Q: What is the target?

A: It is an NYN domain-containing protein from the bacterial candidate phyla, possibly just one domain of it.

Q: Here is the target sequence: MLHRPCFVVHFVRTLIGDRIYIVKKKSTTYAFIDASNIIYGTQNEGWKVDFKKLYKYLTERYKCSKIYYFAGLENKNTKQQKFYKLLSKIGYDLILKKVKIYIQPDGTKVRKANCDVDLTFYAMKDIDRFNRVLFLSGDGDFEILIRHFLFLKKGVFVLANSKRTAREIKQLKNIQFNDLGVLKGTLELDQQKRRRLRTSPPHVL

And the starting minibinder, 79 residues long: MSADENETPDERRERKLRLFAELFMEYHEAIMRHGSGSPLAREIRATFKEYAETFDNGGDVSDADFEELRRLVQELAAQ

In silico complex, binder last:
């Protein structure tokens, strides 16, 4: 895994009054990925994300220095485990939550792995370590967390499937929303390269 | 929903993560209403950071610790 810098220094043009100044600015970007939301959203659009391409895109275009991947972990799912091992080798920081199976009164099984609690915890744990956040989810349950980022004056970017993103998130002022679907050509898993991956895509929960 | 003597380590972790997230959301609502600059608001933020680091490093954040944090958040919300 290549080392990423802890922060990026760049020069920006800043308007103060009627004059433009060149100002040195330090920024550190963390990404928080709600994996099931992104996987389900792209599958509904008929394509699959290549998570190696996604990692490269996030580190190069957004300058992310830490990329959290929040997902469920199913017991005895060896294909999923191989996929997670690959993601860890790529450089994702995996936060995995055991999928719980509930047996309904009629004998059917319900699988639950709600990672919004874990995501909130890690965002608060690291809150002083980033001034820009890239949030990969369209789930409206995250509106309050995003508002907290904005209240703290962080730069907020949302990258998600636009047609499946909650209205509450799209209506927020001062965020940069980008449609993940526009990136299909850049991020799509190549059919010819699927044979070299030994893992199936994660099951969408 | 409450802690009991038969709670597994995984169940304890899940319950404590839920407590952390719940109190954070209550804190967020309070600072949106009352501001984040007061000494109490700053103390609560530092406490969240301390507890999160302790928990993440394998230490214990006790139920008593969470009850104290809840009391502080409730005090902030009542301002």
């Amino acid at each position: 895994m290549l080392h990423r810098p802890c922060f990026v220094v760049h020069f920006v043009r800043t308007l103060i009054g009627d004059r433009i100044y060149i100002v040195k600015k330090k920024s550190t970007t963390y990404a928080f990925i709600d994996a099931s939301n992104i996987i389900y959203g792209t599958q509904n659009e008929g394509w699959k994300v290549d998570f190696k391409k996604l990692y490269k895109y996030l580190t190069e275009r957004y300058k992310c220095s830490k990329i959290y991947y929040f997902a469920g972990l199913e017991n005895k799912n060896t294909k999923q485990q191989k996929f997670y091992k690959l993601l860890s080798k790529i450089g994702y920081d995996l936060i995995l939550k055991k999928v719980k199976i509930y047996i309904q009164p009629d004998g059917t099984k319900v699988r639950k792995a709600n990672c919004d609690v874990d995501l909130t915890f890690y965002a608060m744990k690291d809150i002083d370590r980033f001034n820009r956040v890239l949030f990969l989810s369209g789930d409206g349950d995250f509106e309050i967390l995003i508002r907290h980022f904005l209240f703290l004056k962080k730069g907020v970017f949302v990258l998600a499937n636009s047609k499946r993103t909650a209205r509450e998130i799209k209506q927020l002022k001062n965020i940069q929303f980008n449609d993940l679907g526009v990136l299909k050509g850049t991020l799509e898993l190549d059919q010819q390269k699927r044979r070299r991956l030994r893992t199936s895509p994660p099951h969408v929960l | 929903m409450s802690a009991d003597e038969n709670e597994t380590p995984d169940e304890r972790r899940e319950r404590k993560l839920r407590l952390f997230a719940e109190l954070f959301m209550e804190y967020h609502e309070a600072i949106m209403r009352h501001g984040s600059g007061s000494p109490l608001a700053r103390e609560i933020r530092a406490t969240f950071k301390e507890y999160a680091e302790t928990f993440d490093n394998g230490g214990d954040v006790s139920d008593a610790d969470f009850e104290e944090l809840r009391r502080l958040v409730q005090e902030l919300a009542a301002q």

Where do they meet?

A: Two binder helices cover a largely helical site on the target, where hydrophobic Phe121, Met124 and Phe151 are accompanied by charged Lys97, Lys125 and Asp128. All structures and effects on binding here are computed, not measured. Each candidate is compared with the reference, the best design so far.

Q: If the binder acquires Arg45 to Gln, which way would binding move?

A: Probably nowhere; the prediction stays flat. Arg45, in the second helix, forms a salt bridge with the target's Asp128, while Gln finds no lasting partner. That bridge seems dispensable.

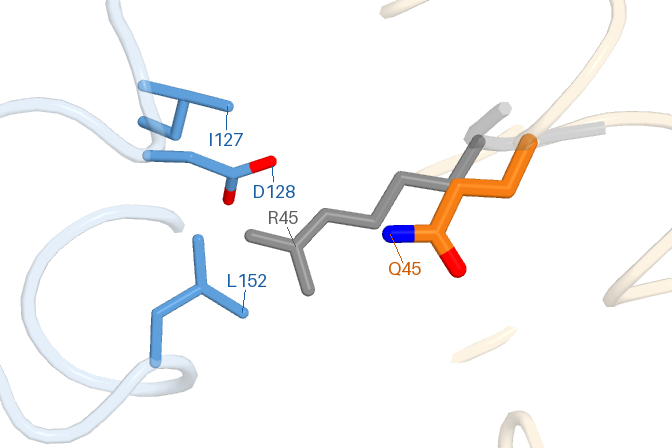
Arg45 to Gln, old side chain gray and new orange, with target Ile127, Asp128 and Leu152 in blue. Dashes in these pictures mark polar contacts in a single prediction; the text counts only contacts that most of the models share.

Q: Should I expect Leu17 to Phe with Ala52 to Trp to boost binding?

A: No, expect a decline. Leu17, in the first helix, and Ala52, in the second, both touch the target's Phe121. The enlarged side chains may crowd it, but this candidate cannot be placed reliably, and neither substitution is isolated.

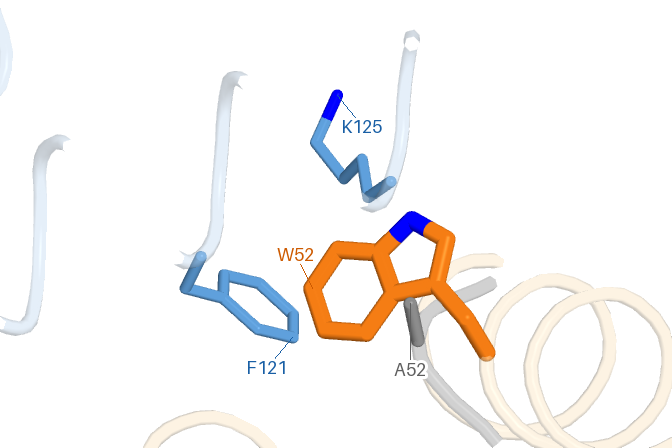
Ala52 to Trp, with target Phe121 and Lys125.

Q: Is binding enhanced by Phe20 to Leu?

A: No, predicted binding is diminished. This first-helix ring rests against the target's Phe121 and Met124. The smaller Leu may cover them less well, though its position is too uncertain to tell.

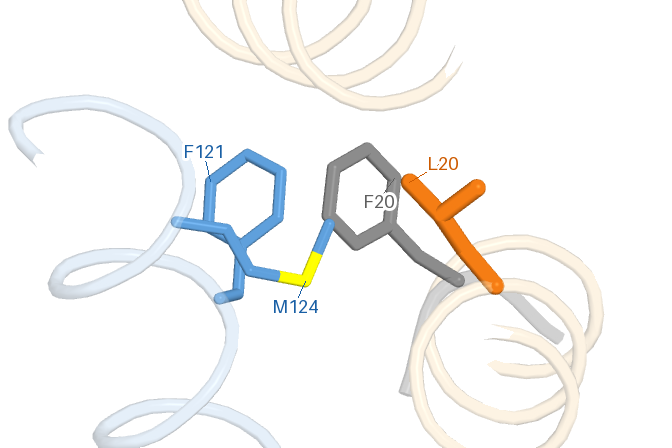
Phe20 to Leu, with target Phe121 and Met124.

Q: Is Ser36 to Ala with Phe55 to Leu deleterious?

A: No, it is predicted to be highly advantageous, and both enter the reference. In the loop, Ala36 only grazes the target's Phe151, which Ser leans on. In the second helix, Leu55 retains the contact with target Phe121. A few first-helix contacts disappear, so the contacts do not explain the gain, and neither substitution alone earns the credit.

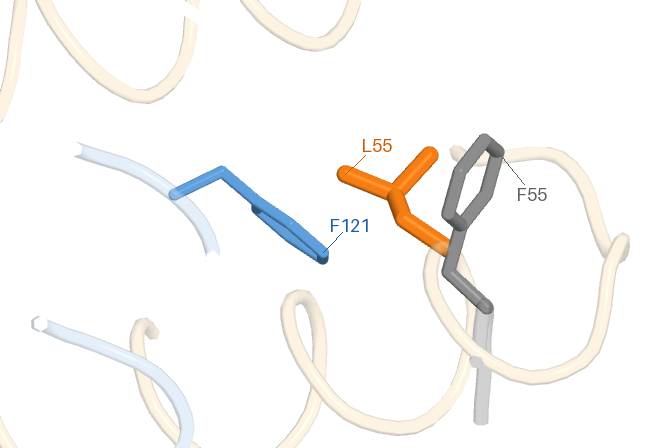
Phe55 to Leu, with target Phe121.

Q: Would Arg13 to Gln be worth keeping?

A: No, modelled binding declines sharply. Arg13, in the first helix, just brushes the target's Tyr122, and Gln has no stable contact. The positive charge may matter, but so faint a contact explains little.

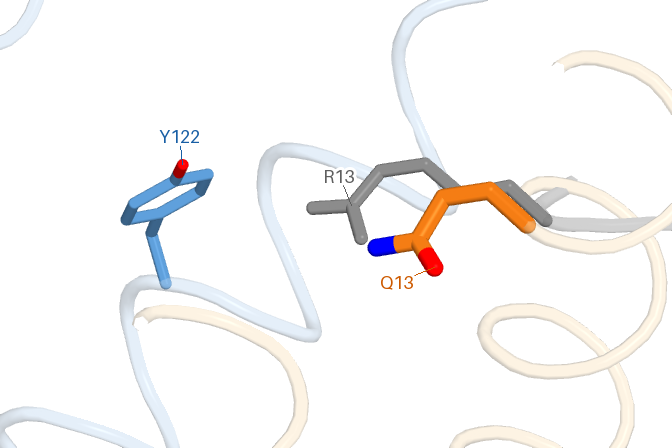
Arg13 to Gln, with target Tyr122.

Q: If the reference acquires Glu11 to Pro, where does binding go?

A: Far downward, the prediction says. Neither residue holds on to the target, yet the binder shifts, bringing its Arg18 near the target's like-charged Lys97 and Lys100. Proline restricts the backbone and may distort the start of the first helix.

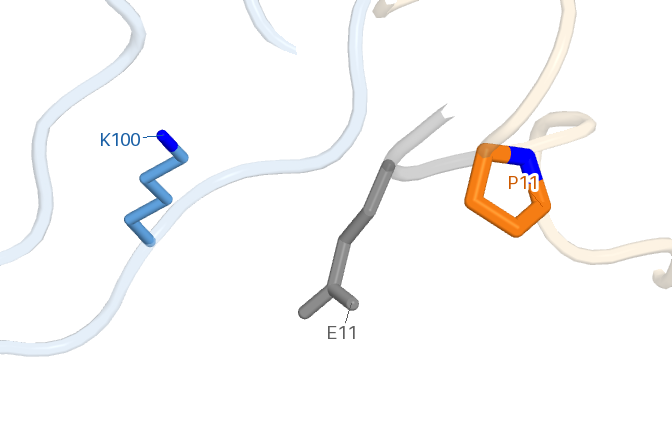
Glu11 to Pro, with target Lys100.

Q: Should I expect a boost from Phe20 to Tyr?

A: Yes, a large one is predicted, and Tyr20 joins the reference. The ring stays on the target's Phe121 but leaves Met124, while binder Leu17 and Met25 gain contacts with target Asp118 and Leu145, respectively. Given the result with Leu, an aromatic ring seems preferred, and the hydroxyl may adjust how the helix sits.

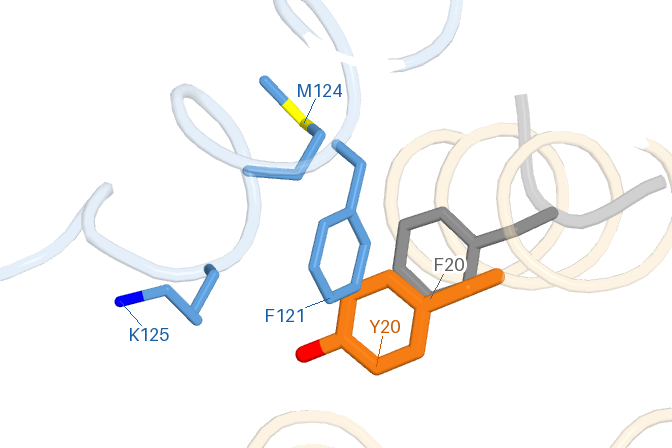
Phe20 to Tyr, with target Phe121, Met124 and Lys125.

Q: Does Arg18 to Ile enhance binding?

A: No, computed binding is greatly diminished. Both residues touch the target's Val117, but the binder's Leu17 loses target Asp118. Ile branches close to the backbone, which may fit this stretch of helix poorly.

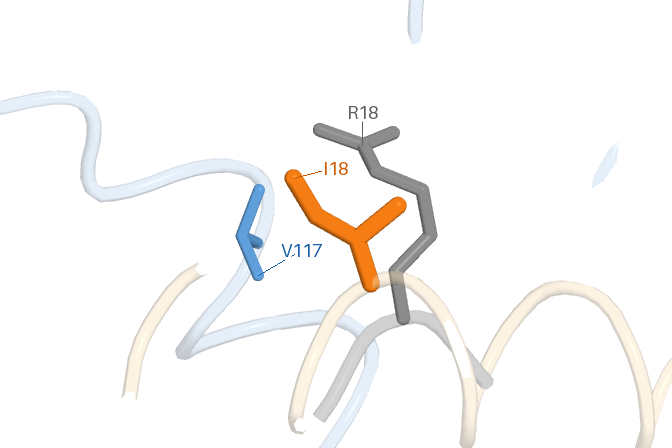
Arg18 to Ile, with target Val117.

Q: Is Leu17 to Ile with Glu29 to Phe deleterious?

A: Yes, it is predicted to be severely so. Ile17 keeps the target's Phe121 but loses Asp118, and binder position 29, farther along the first helix, trades target Phe151 for Ile144. The whole binder shifts, and either substitution could be responsible.

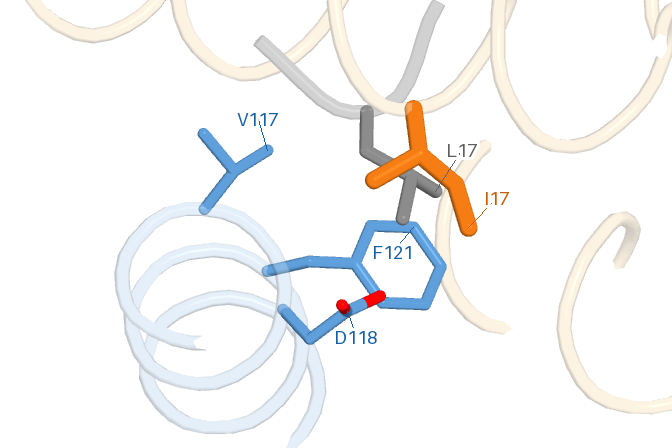
Leu17 to Ile, with target Val117, Asp118 and Phe121.

Q: If Ala21 to Ile were adopted, would it be worth keeping?

A: Yes, predicted binding improves, and this becomes the reference. From the middle of the first helix, Ala scarcely reaches the target's Thr120 and Met124, whereas Ile settles against Thr120 and Phe121. The larger hydrophobic group probably fills spare room.

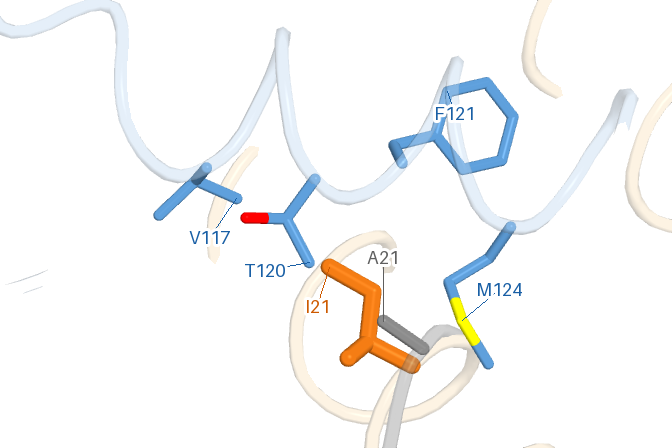
Ala21 to Ile, with target Val117, Thr120, Phe121 and Met124.

Q: Which way would Met32 to Glu move binding?

A: Probably nowhere; it is computed to stay level. Late in the first helix, Glu lies against the target's Phe151 and Leu152 as Met does, presumably through its carbon stem. Binder His28 loses its hydrogen bond to target His148 without evident cost.

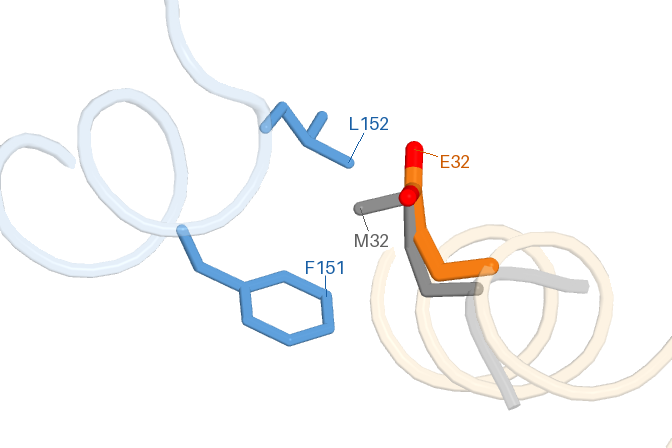
Met32 to Glu, with target Phe151 and Leu152.

Q: Should I expect Glu14 to Trp with His28 to Trp to boost binding?

A: No, expect a steep decline. Trp14 keeps the target's Val117 but cannot form Glu's salt bridge to Lys97. Trp28 keeps target Leu152 but loses Ile127 and His148, hydrogen bond included. The bulky rings may fit badly, though their effects cannot be separated.

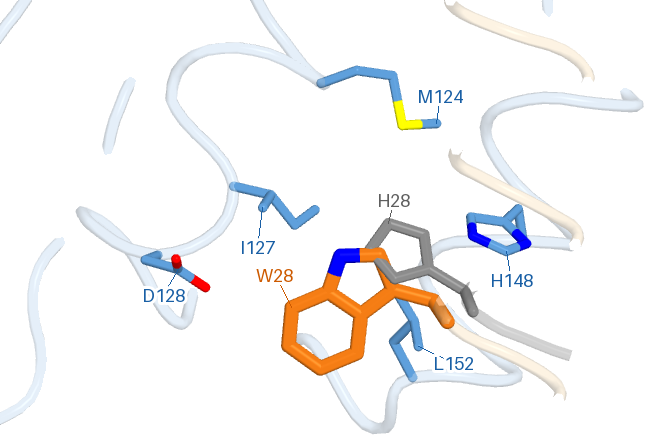
His28 to Trp, with target Ile127, His148 and Leu152 among the residues drawn.

Q: Is binding enhanced by Glu14 to Arg?

A: No, the prediction is essentially unaltered. Arg sits near the like charge of target Lys97, but forms a salt bridge with target Asp116 and a hydrogen bond to the backbone of target Asn114. These new partners plausibly offset the lost bridge.

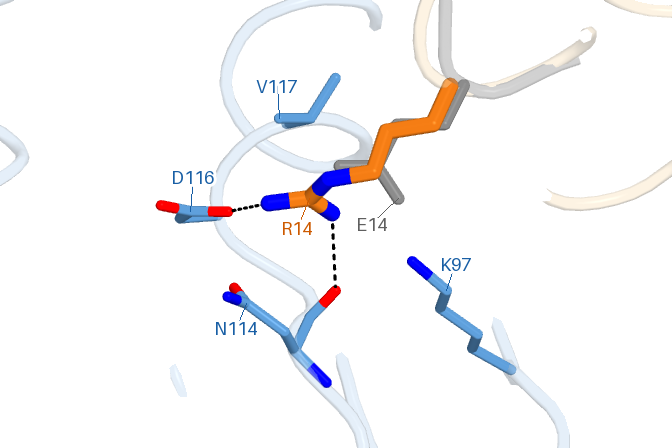
Glu14 to Arg, with target Lys97, Asn114, Asp116 and Val117.

Q: Is Arg18 to His deleterious?

A: No, it is modelled as neutral. His preserves the contact with the target's Val117. So does Ile, which suggests that shape or polarity matters here beyond that contact.

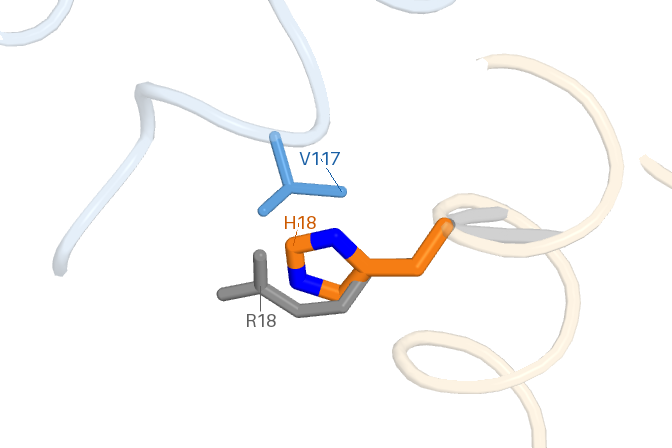
Arg18 to His, with target Val117.

Q: Would Met32 to Leu be worth adopting?

A: Not especially; predicted binding barely changes. Leu holds the target's Phe151 and lets go of Leu152. With Glu also accepted, this position looks tolerant.

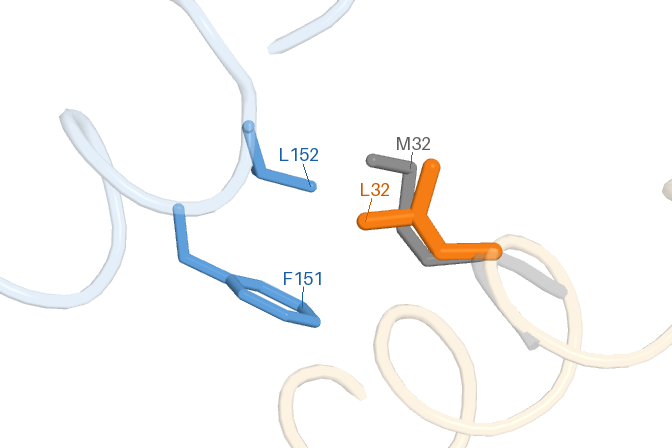
Met32 to Leu, with target Phe151 and Leu152.

Q: Suppose the reference acquires Met25 to Leu. Which way does binding move?

A: Steeply downward, by prediction. From the first helix, Met spans the target's Met124, Ile144, Leu145 and His148. Leu retains only Met124, and binder Glu29 loses target Phe151. Met's flexible, unbranched chain seems to reach where Leu cannot.

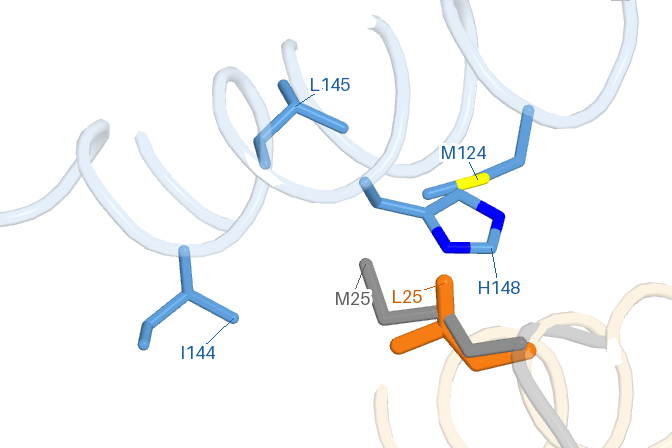
Met25 to Leu, with target Met124, Ile144, Leu145 and His148.

Q: Should I expect Leu17 to Lys to boost binding?

A: No, expect no change. Lys gives up the target's Val117, keeps Phe121 and forms a salt bridge with Asp118. Its charged tip may repay the lost hydrophobic contact.

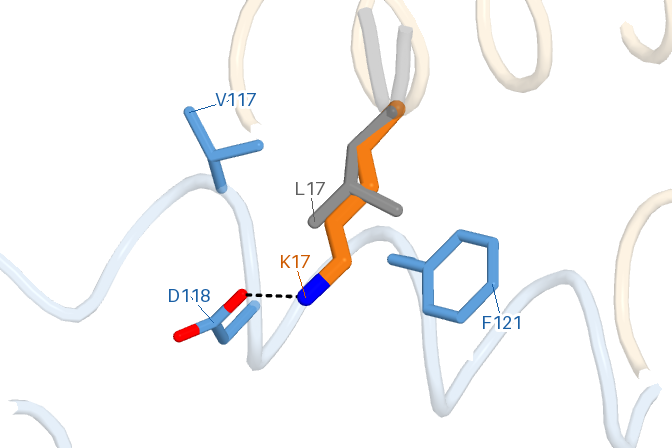
Leu17 to Lys, with target Val117, Asp118 and Phe121.

Q: Is binding enhanced by Leu17 to Phe alone?

A: No, computed binding is about the same. Phe keeps the target's Val117 and Phe121 and adds Asp118, while binder Met32 and Ala52 lose target Leu152 and Phe121, respectively. This casts suspicion on Trp52 in the earlier pair, although the reference has since changed.

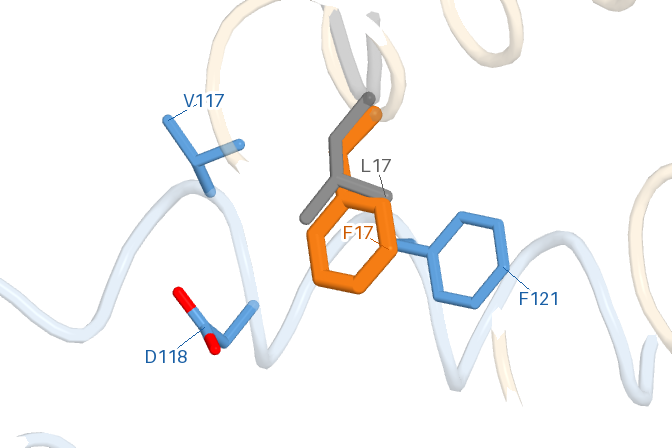
Leu17 to Phe, with target Val117, Asp118 and Phe121.

Q: Which design is best overall?

A: The one carrying Phe20 to Tyr, Ala21 to Ile, Ser36 to Ala and Phe55 to Leu. It is predicted to bind far better than the start, with a confidently modelled interface. Its sequence is: MSADENETPDERRERKLRLYIELFMEYHEAIMRHGAGSPLAREIRATFKEYAETLDNGGDVSDADFEELRRLVQELAAQ

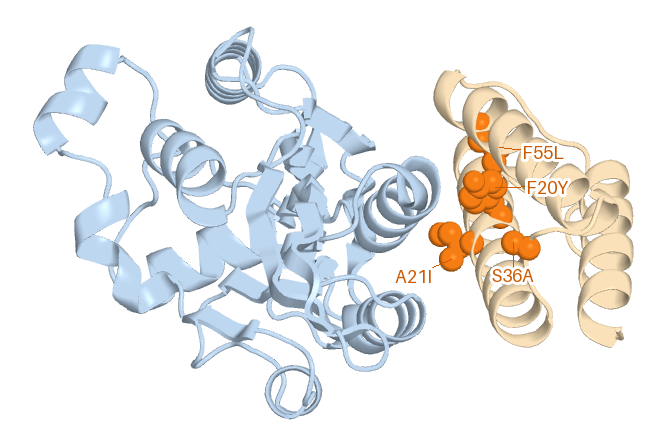
The final complex, target pale blue and binder pale orange, with side chains that differ from the start as orange spheres.

Q: What does this target want from a binder?

A: The predictions favor hydrophobic cover around the target's Phe121, supplied by the binder's aromatic Tyr20 and aliphatic Ile21, alongside Ala52 and Leu55, the last favored only as tested with Ala36. They also favor flexible Met at binder position 25, reaching toward target Ile144 and Leu145. Binder Phe24, His28 and Glu29 extend the interface over target Ile127, His148 and Phe151.

Other binder positions allow more choice: Glu or Arg at 14, Leu, Lys or Phe at 17, Arg or His at 18, Met, Glu or Leu at 32, and Arg or Gln at 45. The predictions favor keeping Arg13 and avoiding Pro11, Ile18, and Leu at 20 or 25. They also count against Phe17 with Trp52, Ile17 with Phe29, and Trp14 with Trp28, each judged as a pair.